# Fitting a minibinder to an open strand edge on a LeuA domain

An exposed β-strand edge beside a hydrophobic patch poses two chemical problems at once. A binder must offer hydrogen-bond partners to the backbone while covering the neighbouring nonpolar side chains. Here that site belongs to a Kribbella protein containing the allosteric (dimerisation) domain of 2-isopropylmalate synthase, LeuA.

Target sequence: MTEPSTSWQLDAITYSGGTQDGPRANVKLSRAAEQVQAEGSGTGLVDAVCNSISQATSVEARVVAFRAYSVGPGSEAVGEVELEVELPGRRVAVRASSTDVVEAAGLALVAALNQYNAKRPARG

Starting minibinder, 68 residues: SSTVRLKSPLAALKMFLQLHRFGLRFGAIHEDGILTMQALDPDKTGTINYTDDDGKERTLEVKPKNEN

The two are predicted to dock like this:
Amino acid sequence: MTEPSTSWQLDAITYSGGTQDGPRANVKLSRAAEQVQAEGSGTGLVDAVCNSISQATSVEARVVAFRAYSVGPGSEAVGEVELEVELPGRRVAVRASSTDVVEAAGLALVAALNQYNAKRPARG
Amino acid sequence: SSTVRLKSPLAALKMFLQLHRFGLRFGAIHEDGILTMQALDPDKTGTINYTDDDGKERTLEVKPKNEN
């Protein structure tokens, strides 16, 4: 019996939204030999990405608080995002950065899932 | 600094994204349904549009903090 890795990797985010379509996102994640993909929509691009990740992993993860800062010179500023994420039974705090804040939020949410899985009570 | 009541952390993060995309430096903290935003450059302000908790479109002006 082969158990999958507990560490998710965010392999791809694509997102779109225009005057004719609301925000939508597609995410691809992998862990060990497992690959998952999901689509989601939302009231904004970050919301759509987060919904897509929750759908792909079948884990209810809610962002309950954040801190965010622009770091560095304006047009090249990196968005640093710290999220507090509520998952079943506890909250975790995670951090990620990217020049694309939508990507930073997605990476942070995946980090929250991985941190949650690493600290779940296990048999041992 | 500028403070807005906004339940959803993701709606609040969307506001930060708008300012970040314009190349302006801002800080934001969202906790307990309250978003506090501050321009980090002393001579710059930002204006963002957002949808409040009642679904209404609103505009927020984000100003730098005073010295001291």

The binder's second strand pairs with the edge, its Phe26, Ala28 and His30 making backbone hydrogen bonds to target Ser70, Ala68 and Phe66. Its first helix lies alongside, touching the target from binder Pro9 to His20. Each variant carries swaps in the binder and is compared with the best design so far. All structures and binding effects here come from computation, and none is measured.

## Phenylalanine 26 to tyrosine, alanine 28 to glutamine

If these swaps are introduced, the predicted verdict is weaker binding. Both original residues pair with the target's backbone, and the variant cannot be placed reliably. Larger side chains may crowd that pairing, but neither can be singled out.

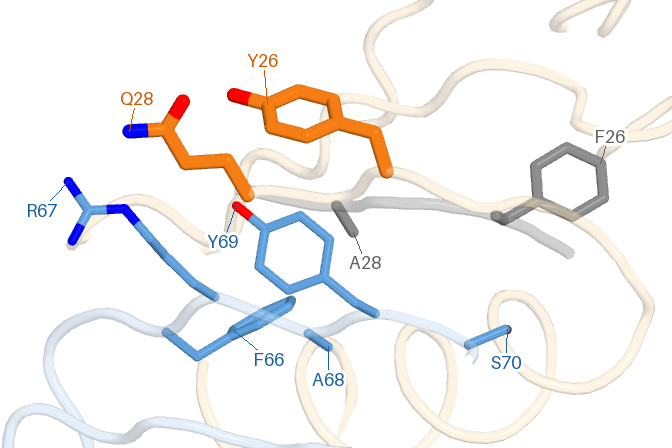
Tyr26 and Gln28 overlaid on the earlier pose beside target Phe66 to Ser70, with old side chains gray, new ones orange and target residues blue. Only one of the repeated predictions is pictured each time, with dashes for its possible hydrogen bonds; a bond that most other predictions lack is treated as absent in the text.

## Glutamate 31 to proline

The proline form is predicted to grip less tightly. Binder Glu31 only grazes target Ala65, and the variant has no dependable placement. Proline lacks an amide hydrogen and restricts the backbone, so it probably distorts the pairing strand.

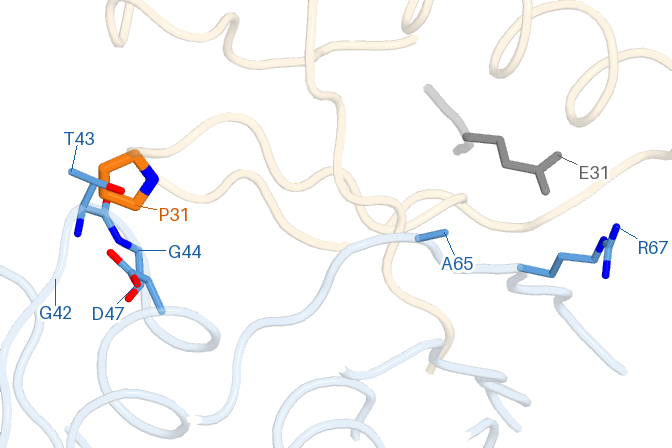
Glutamate 31 to proline, overlaid on the earlier pose near target Asp47, Ala65 and Arg67.

## Arginine 21 to tyrosine, arginine 25 to valine

What this pair does, basically, is reduce predicted binding. Binder Arg21, on the helix, brushes target Tyr15, Leu45 and Val102, while Arg25, in the following loop, rests on target Ser70. The new arrangement is uncertain, leaving the loss unexplained.

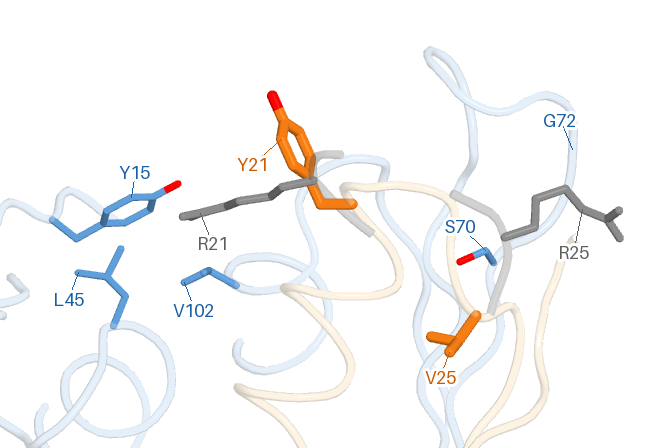
The Tyr21 and Val25 swaps, overlaid on the earlier pose near target Tyr15, Leu45, Ser70 and Val102.

## Lysine 14 to histidine, glycine 23 to serine

With these swaps, binding is expected to suffer. Binder Lys14 hydrogen-bonds to the backbone of target Thr43, and Gly23 skims target Gly74 and Ser75. No trustworthy complex emerges. Histidine might miss that bond, or serine might strain the binder's loop.

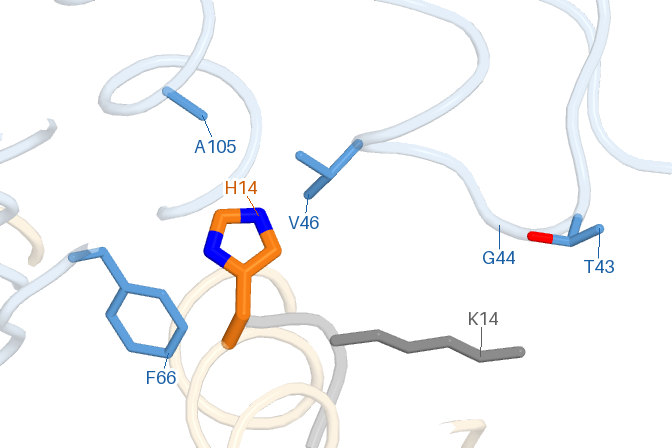
Lysine 14 to histidine, overlaid on the earlier pose near target Thr43, Gly44 and Val46.

## Phenylalanine 26 to leucine, glycine 27 to glutamate

This form is predicted to grip far more tightly. Leu26 keeps the backbone bonds to target Ser70, and Glu27 lies against target Tyr69, which glycine hardly reached. Elsewhere, binder Arg21 gains a hydrogen bond to target Tyr15 and a salt bridge to target Asp100, while binder His20 loses touch with target Val78.

Replacing a flexible glycine plausibly steadies the strand while adding contact surface, though the leucine may contribute too. Both swaps are carried forward.

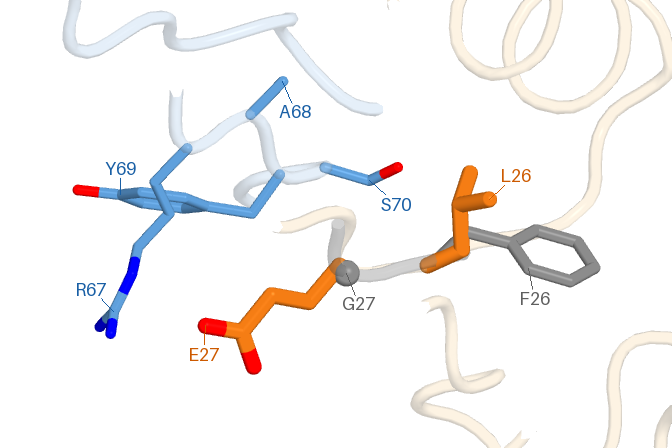
The Leu26 and Glu27 swaps beside target Arg67 to Ser70.

## Phenylalanine 16 to leucine

What this swap does is cut predicted binding sharply. From the helix, binder Phe16 spans target Ala68, Tyr69 and Val101, and with leucine there is no convincing docked arrangement. Hydrophobicity alone seems insufficient: the ring's breadth probably lets it bridge the target's strand and helix.

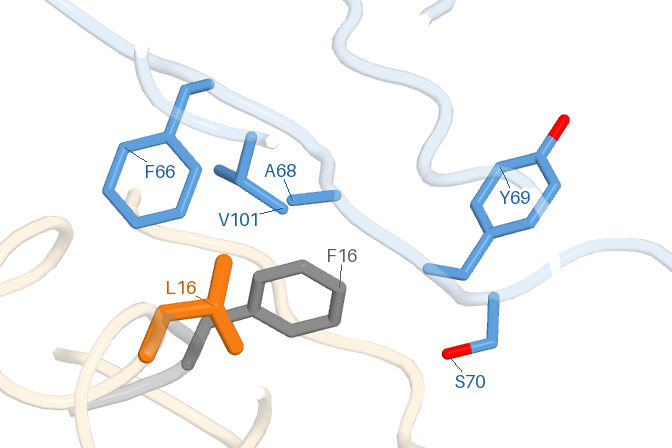
Phenylalanine 16 to leucine near target Ala68, Tyr69 and Val101.

## Proline 9 to lysine, leucine 13 to lysine

If both lysines go in, the computed verdict is severe impairment. Binder Pro9 covers target Val63 and Val64, and Leu13 covers target Val46 and Phe66. The variant's position is unresolved, but burying charges against such nonpolar surface would probably be costly.

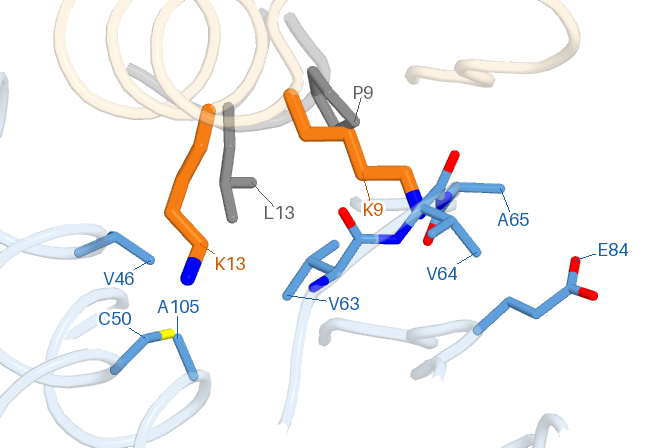
The Lys9 and Lys13 swaps, overlaid on the earlier pose near target Val46, Val63 and Val64.

## Phenylalanine 16 to leucine, alanine 28 to glycine

This form holds far less tightly in the prediction and has no reliable placement. It lacks the ring that spans target Ala68, Tyr69 and Val101, a change already very damaging alone. Glycine might also loosen the pairing with target Ala68, but its share is unknown.

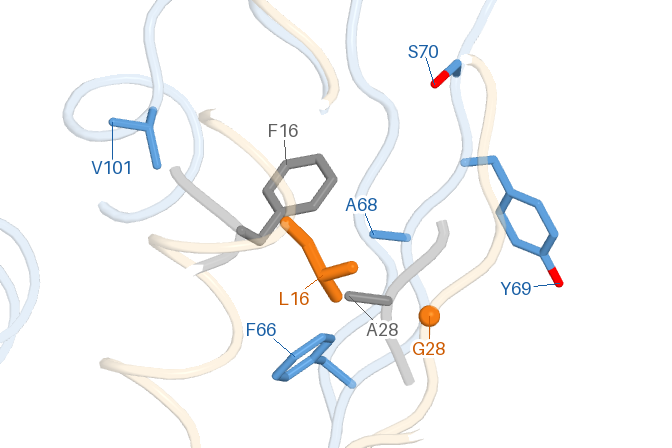
The Leu16 and Gly28 swaps near target Phe66, Ala68, Tyr69 and Val101.

## Lysine 14 to aspartate

What aspartate does, basically, is boost predicted binding. In the best design so far, Lys14 only brushes target Thr43. Asp14 instead sits against target Gly44 and hydrogen-bonds to the backbone of target Leu45, where a short carboxylate plausibly suits an amide at the start of a helix. Binder Leu17 also reaches target Leu45, although binder Arg21 loses its salt bridge. The swap is kept.

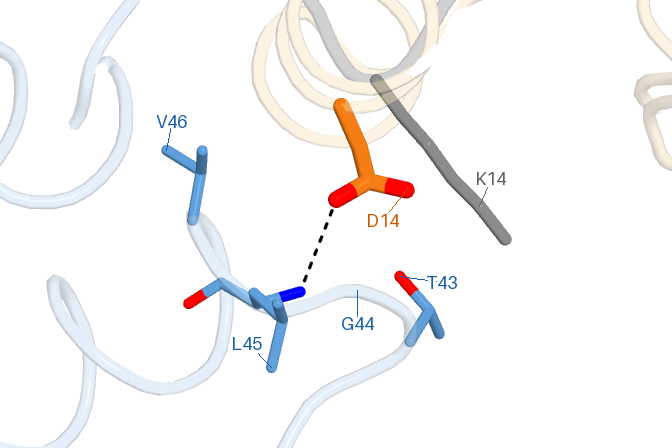
Lysine 14 to aspartate beside target Thr43 to Val46.

## Leucine 13 to valine, arginine 25 to leucine

If these two are introduced, predicted binding falls steeply. Val13 still touches target Val46 and Phe66, and binder Ala28 gains contact with that phenylalanine. Leu25 retains target Ser70 and Gly74 but loses Pro73 and Gly72, including the hydrogen bond to the latter's backbone. Those losses may matter, but valine is also shorter than leucine and less comfortable in a helix, so the cause stays open.

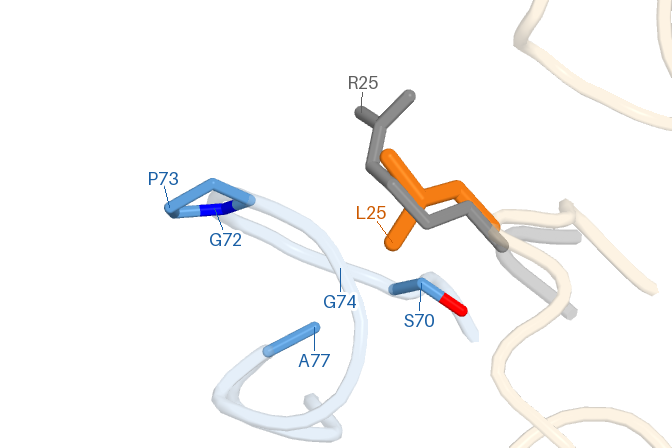
Arginine 25 to leucine near target Ser70, Gly72, Pro73 and Gly74.

## Phenylalanine 16 to histidine, histidine 20 to glutamine

The resulting binder is predicted to grip much more weakly. His16 keeps target Ala68 but gives up Tyr69 and Val101. The original His20 nestles among target Ser70, Ala77 and Val101, hydrogen-bonding to the serine and the alanine's backbone, whereas Gln20 merely skims the surface. Both positions lose contacts, so both may contribute.

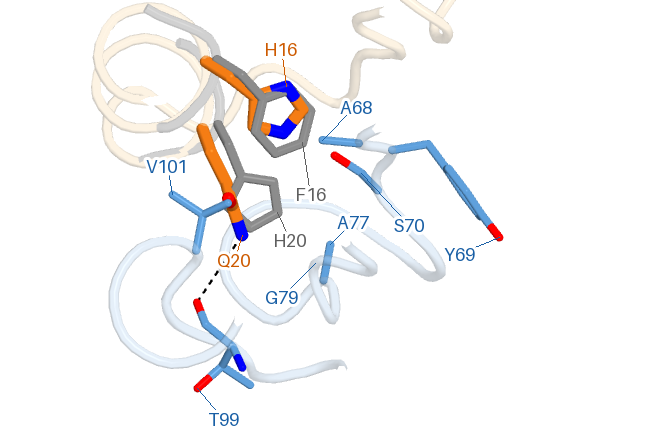
The His16 and Gln20 swaps near target Ala68, Tyr69, Ser70, Ala77 and Val101.

## Arginine 25 to histidine

What this swap does is leave predicted binding about where it was. His25 keeps target Ser70 but releases the target loop from Gly72 to Gly74, while binder Glu27 gains a possibly compensating salt bridge to target Arg67. The loop contacts look dispensable here, which casts suspicion, without proof, on valine 13 in the earlier pair. Arg25 stays.

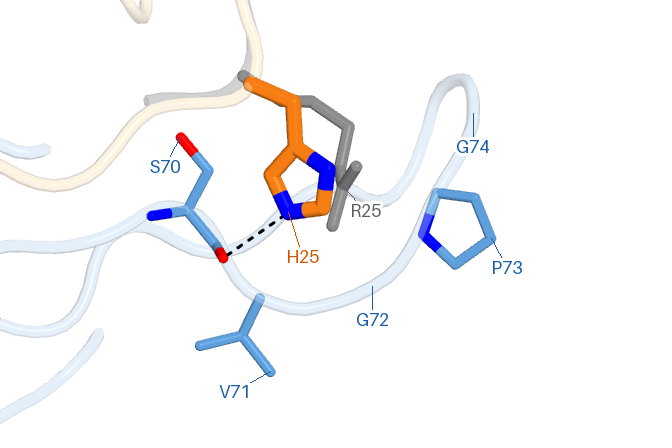
Arginine 25 to histidine beside target Ser70 to Gly74.

## Isoleucine 29 to valine

If valine is introduced, the computed verdict is essentially no change. Either side chain leans on target Arg67, suggesting that isoleucine's extra carbon adds little. Binder Arg21 regains its salt bridge to target Asp100 without evident benefit. Ile29 is retained.

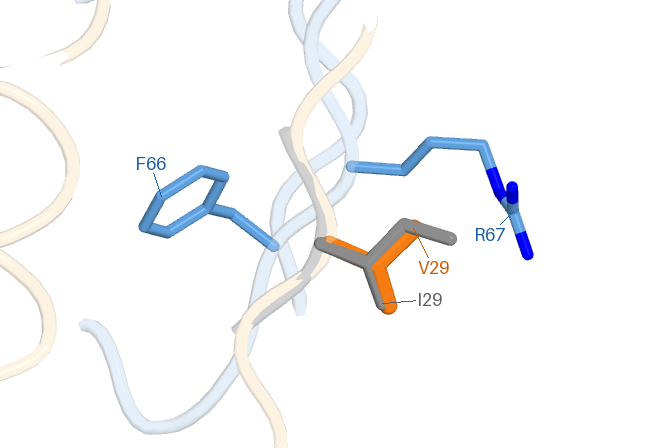
Isoleucine 29 to valine beside target Phe66 and Arg67.

## Histidine 30 to phenylalanine

The phenylalanine form is expected to grip about as tightly. Both residues pair with the backbone of target Phe66 and pack against that residue, so either ring apparently serves. His30 remains.

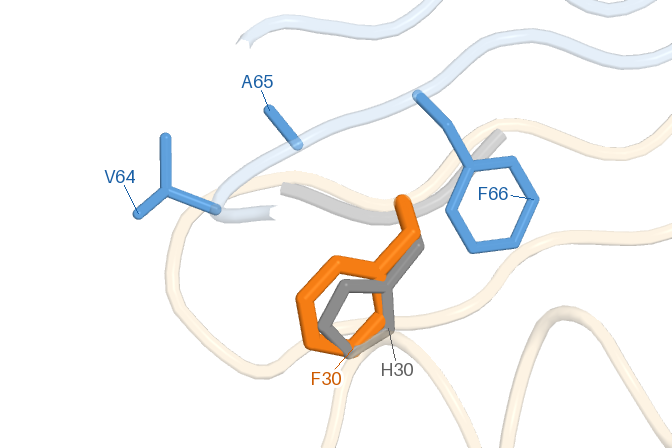
Histidine 30 to phenylalanine beside target Val64, Ala65 and Phe66.

## Aspartate 14 to tyrosine, leucine 17 to alanine

What these swaps do together is strengthen predicted binding. Tyr14 trades aspartate's hydrogen bond for broad packing across target Gly44, Leu45, Val46 and Val102. Ala17 keeps target Val101 but withdraws from Leu45 and Val102, both now reached by the tyrosine. Binder Leu10 takes over target Val46 from Leu13, and binder His20 recovers target Val78.

The small residue may make room for the large one, though neither is tested alone. Both are carried forward.

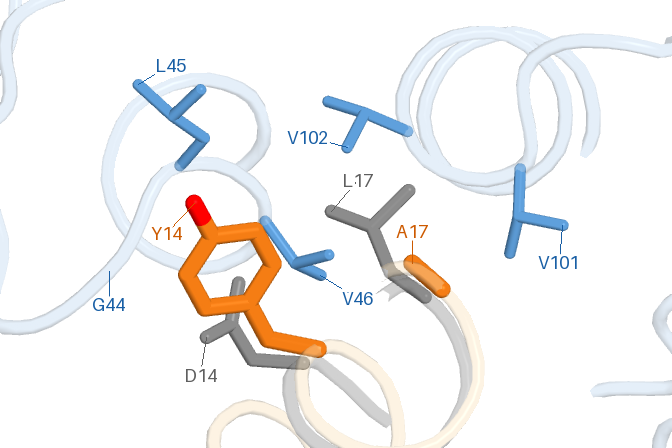
The Tyr14 and Ala17 swaps among target Gly44, Leu45, Val46, Val101 and Val102.

## Alanine 12 to leucine, arginine 21 to glutamate

If this pair goes in, predicted binding weakens. Leu12 touches target Phe66 as alanine does, and neither residue at binder position 21 holds a lasting contact. Binder Leu13 and Leu35 gain packing, while Pro9 loses target Val64. These shifts do not clearly explain the decline, and neither swap is kept.

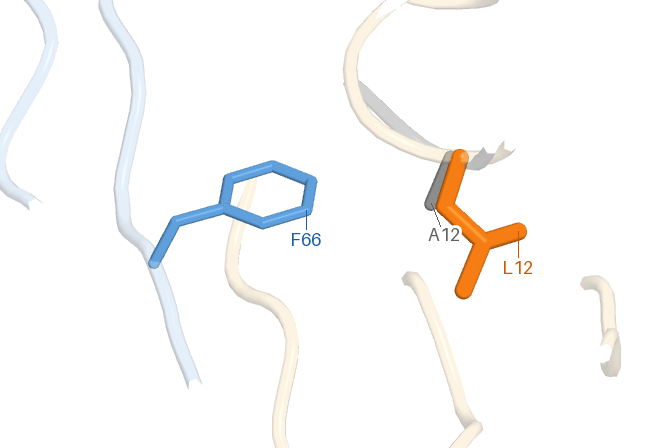
Alanine 12 to leucine beside target Phe66.

## What this target wants from a binder

The best design overall carries lysine 14 to tyrosine, leucine 17 to alanine, phenylalanine 26 to leucine and glycine 27 to glutamate. Its interface is modelled with confidence, and its predicted binding is far better than the starting design's.

Final sequence: SSTVRLKSPLAALYMFAQLHRFGLRLEAIHEDGILTMQALDPDKTGTINYTDDDGKERTLEVKPKNEN

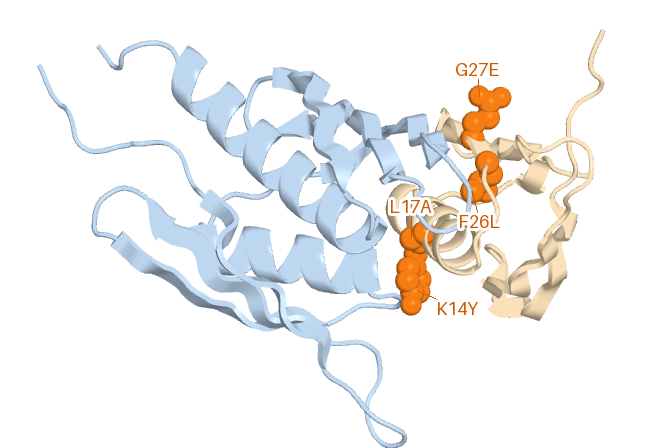
The final complex, with the target pale blue, the binder pale orange and side chains that differ from the start as orange spheres.

The predictions favor a binder strand whose positions 26, 28 and 30 pair with target Ser70, Ala68 and Phe66. Leu26 together with Glu27, which lies on target Tyr69, does especially well. Position 29 accepts isoleucine or valine, and position 30 histidine or phenylalanine.

On the binder's helix, they favor nonpolar Pro9, Leu10 and Leu13 over the hydrophobic patch, a broad Phe16 ring between target Ala68 and Val101, and His20 hydrogen-bonding to target Ser70 and Ala77. Position 14 prefers aspartate to lysine, and does better still as tyrosine paired with a small Ala17. In the binder's loop, arginine or histidine serves at 25.

The clearest thing to avoid, by these predictions, is losing the phenyl ring at 16, followed by proline at 31. Paired swaps also argue, less directly, against lysines at 9 and 13, valine at 13, glutamine at 20, and bulkier polar residues at 26 and 28.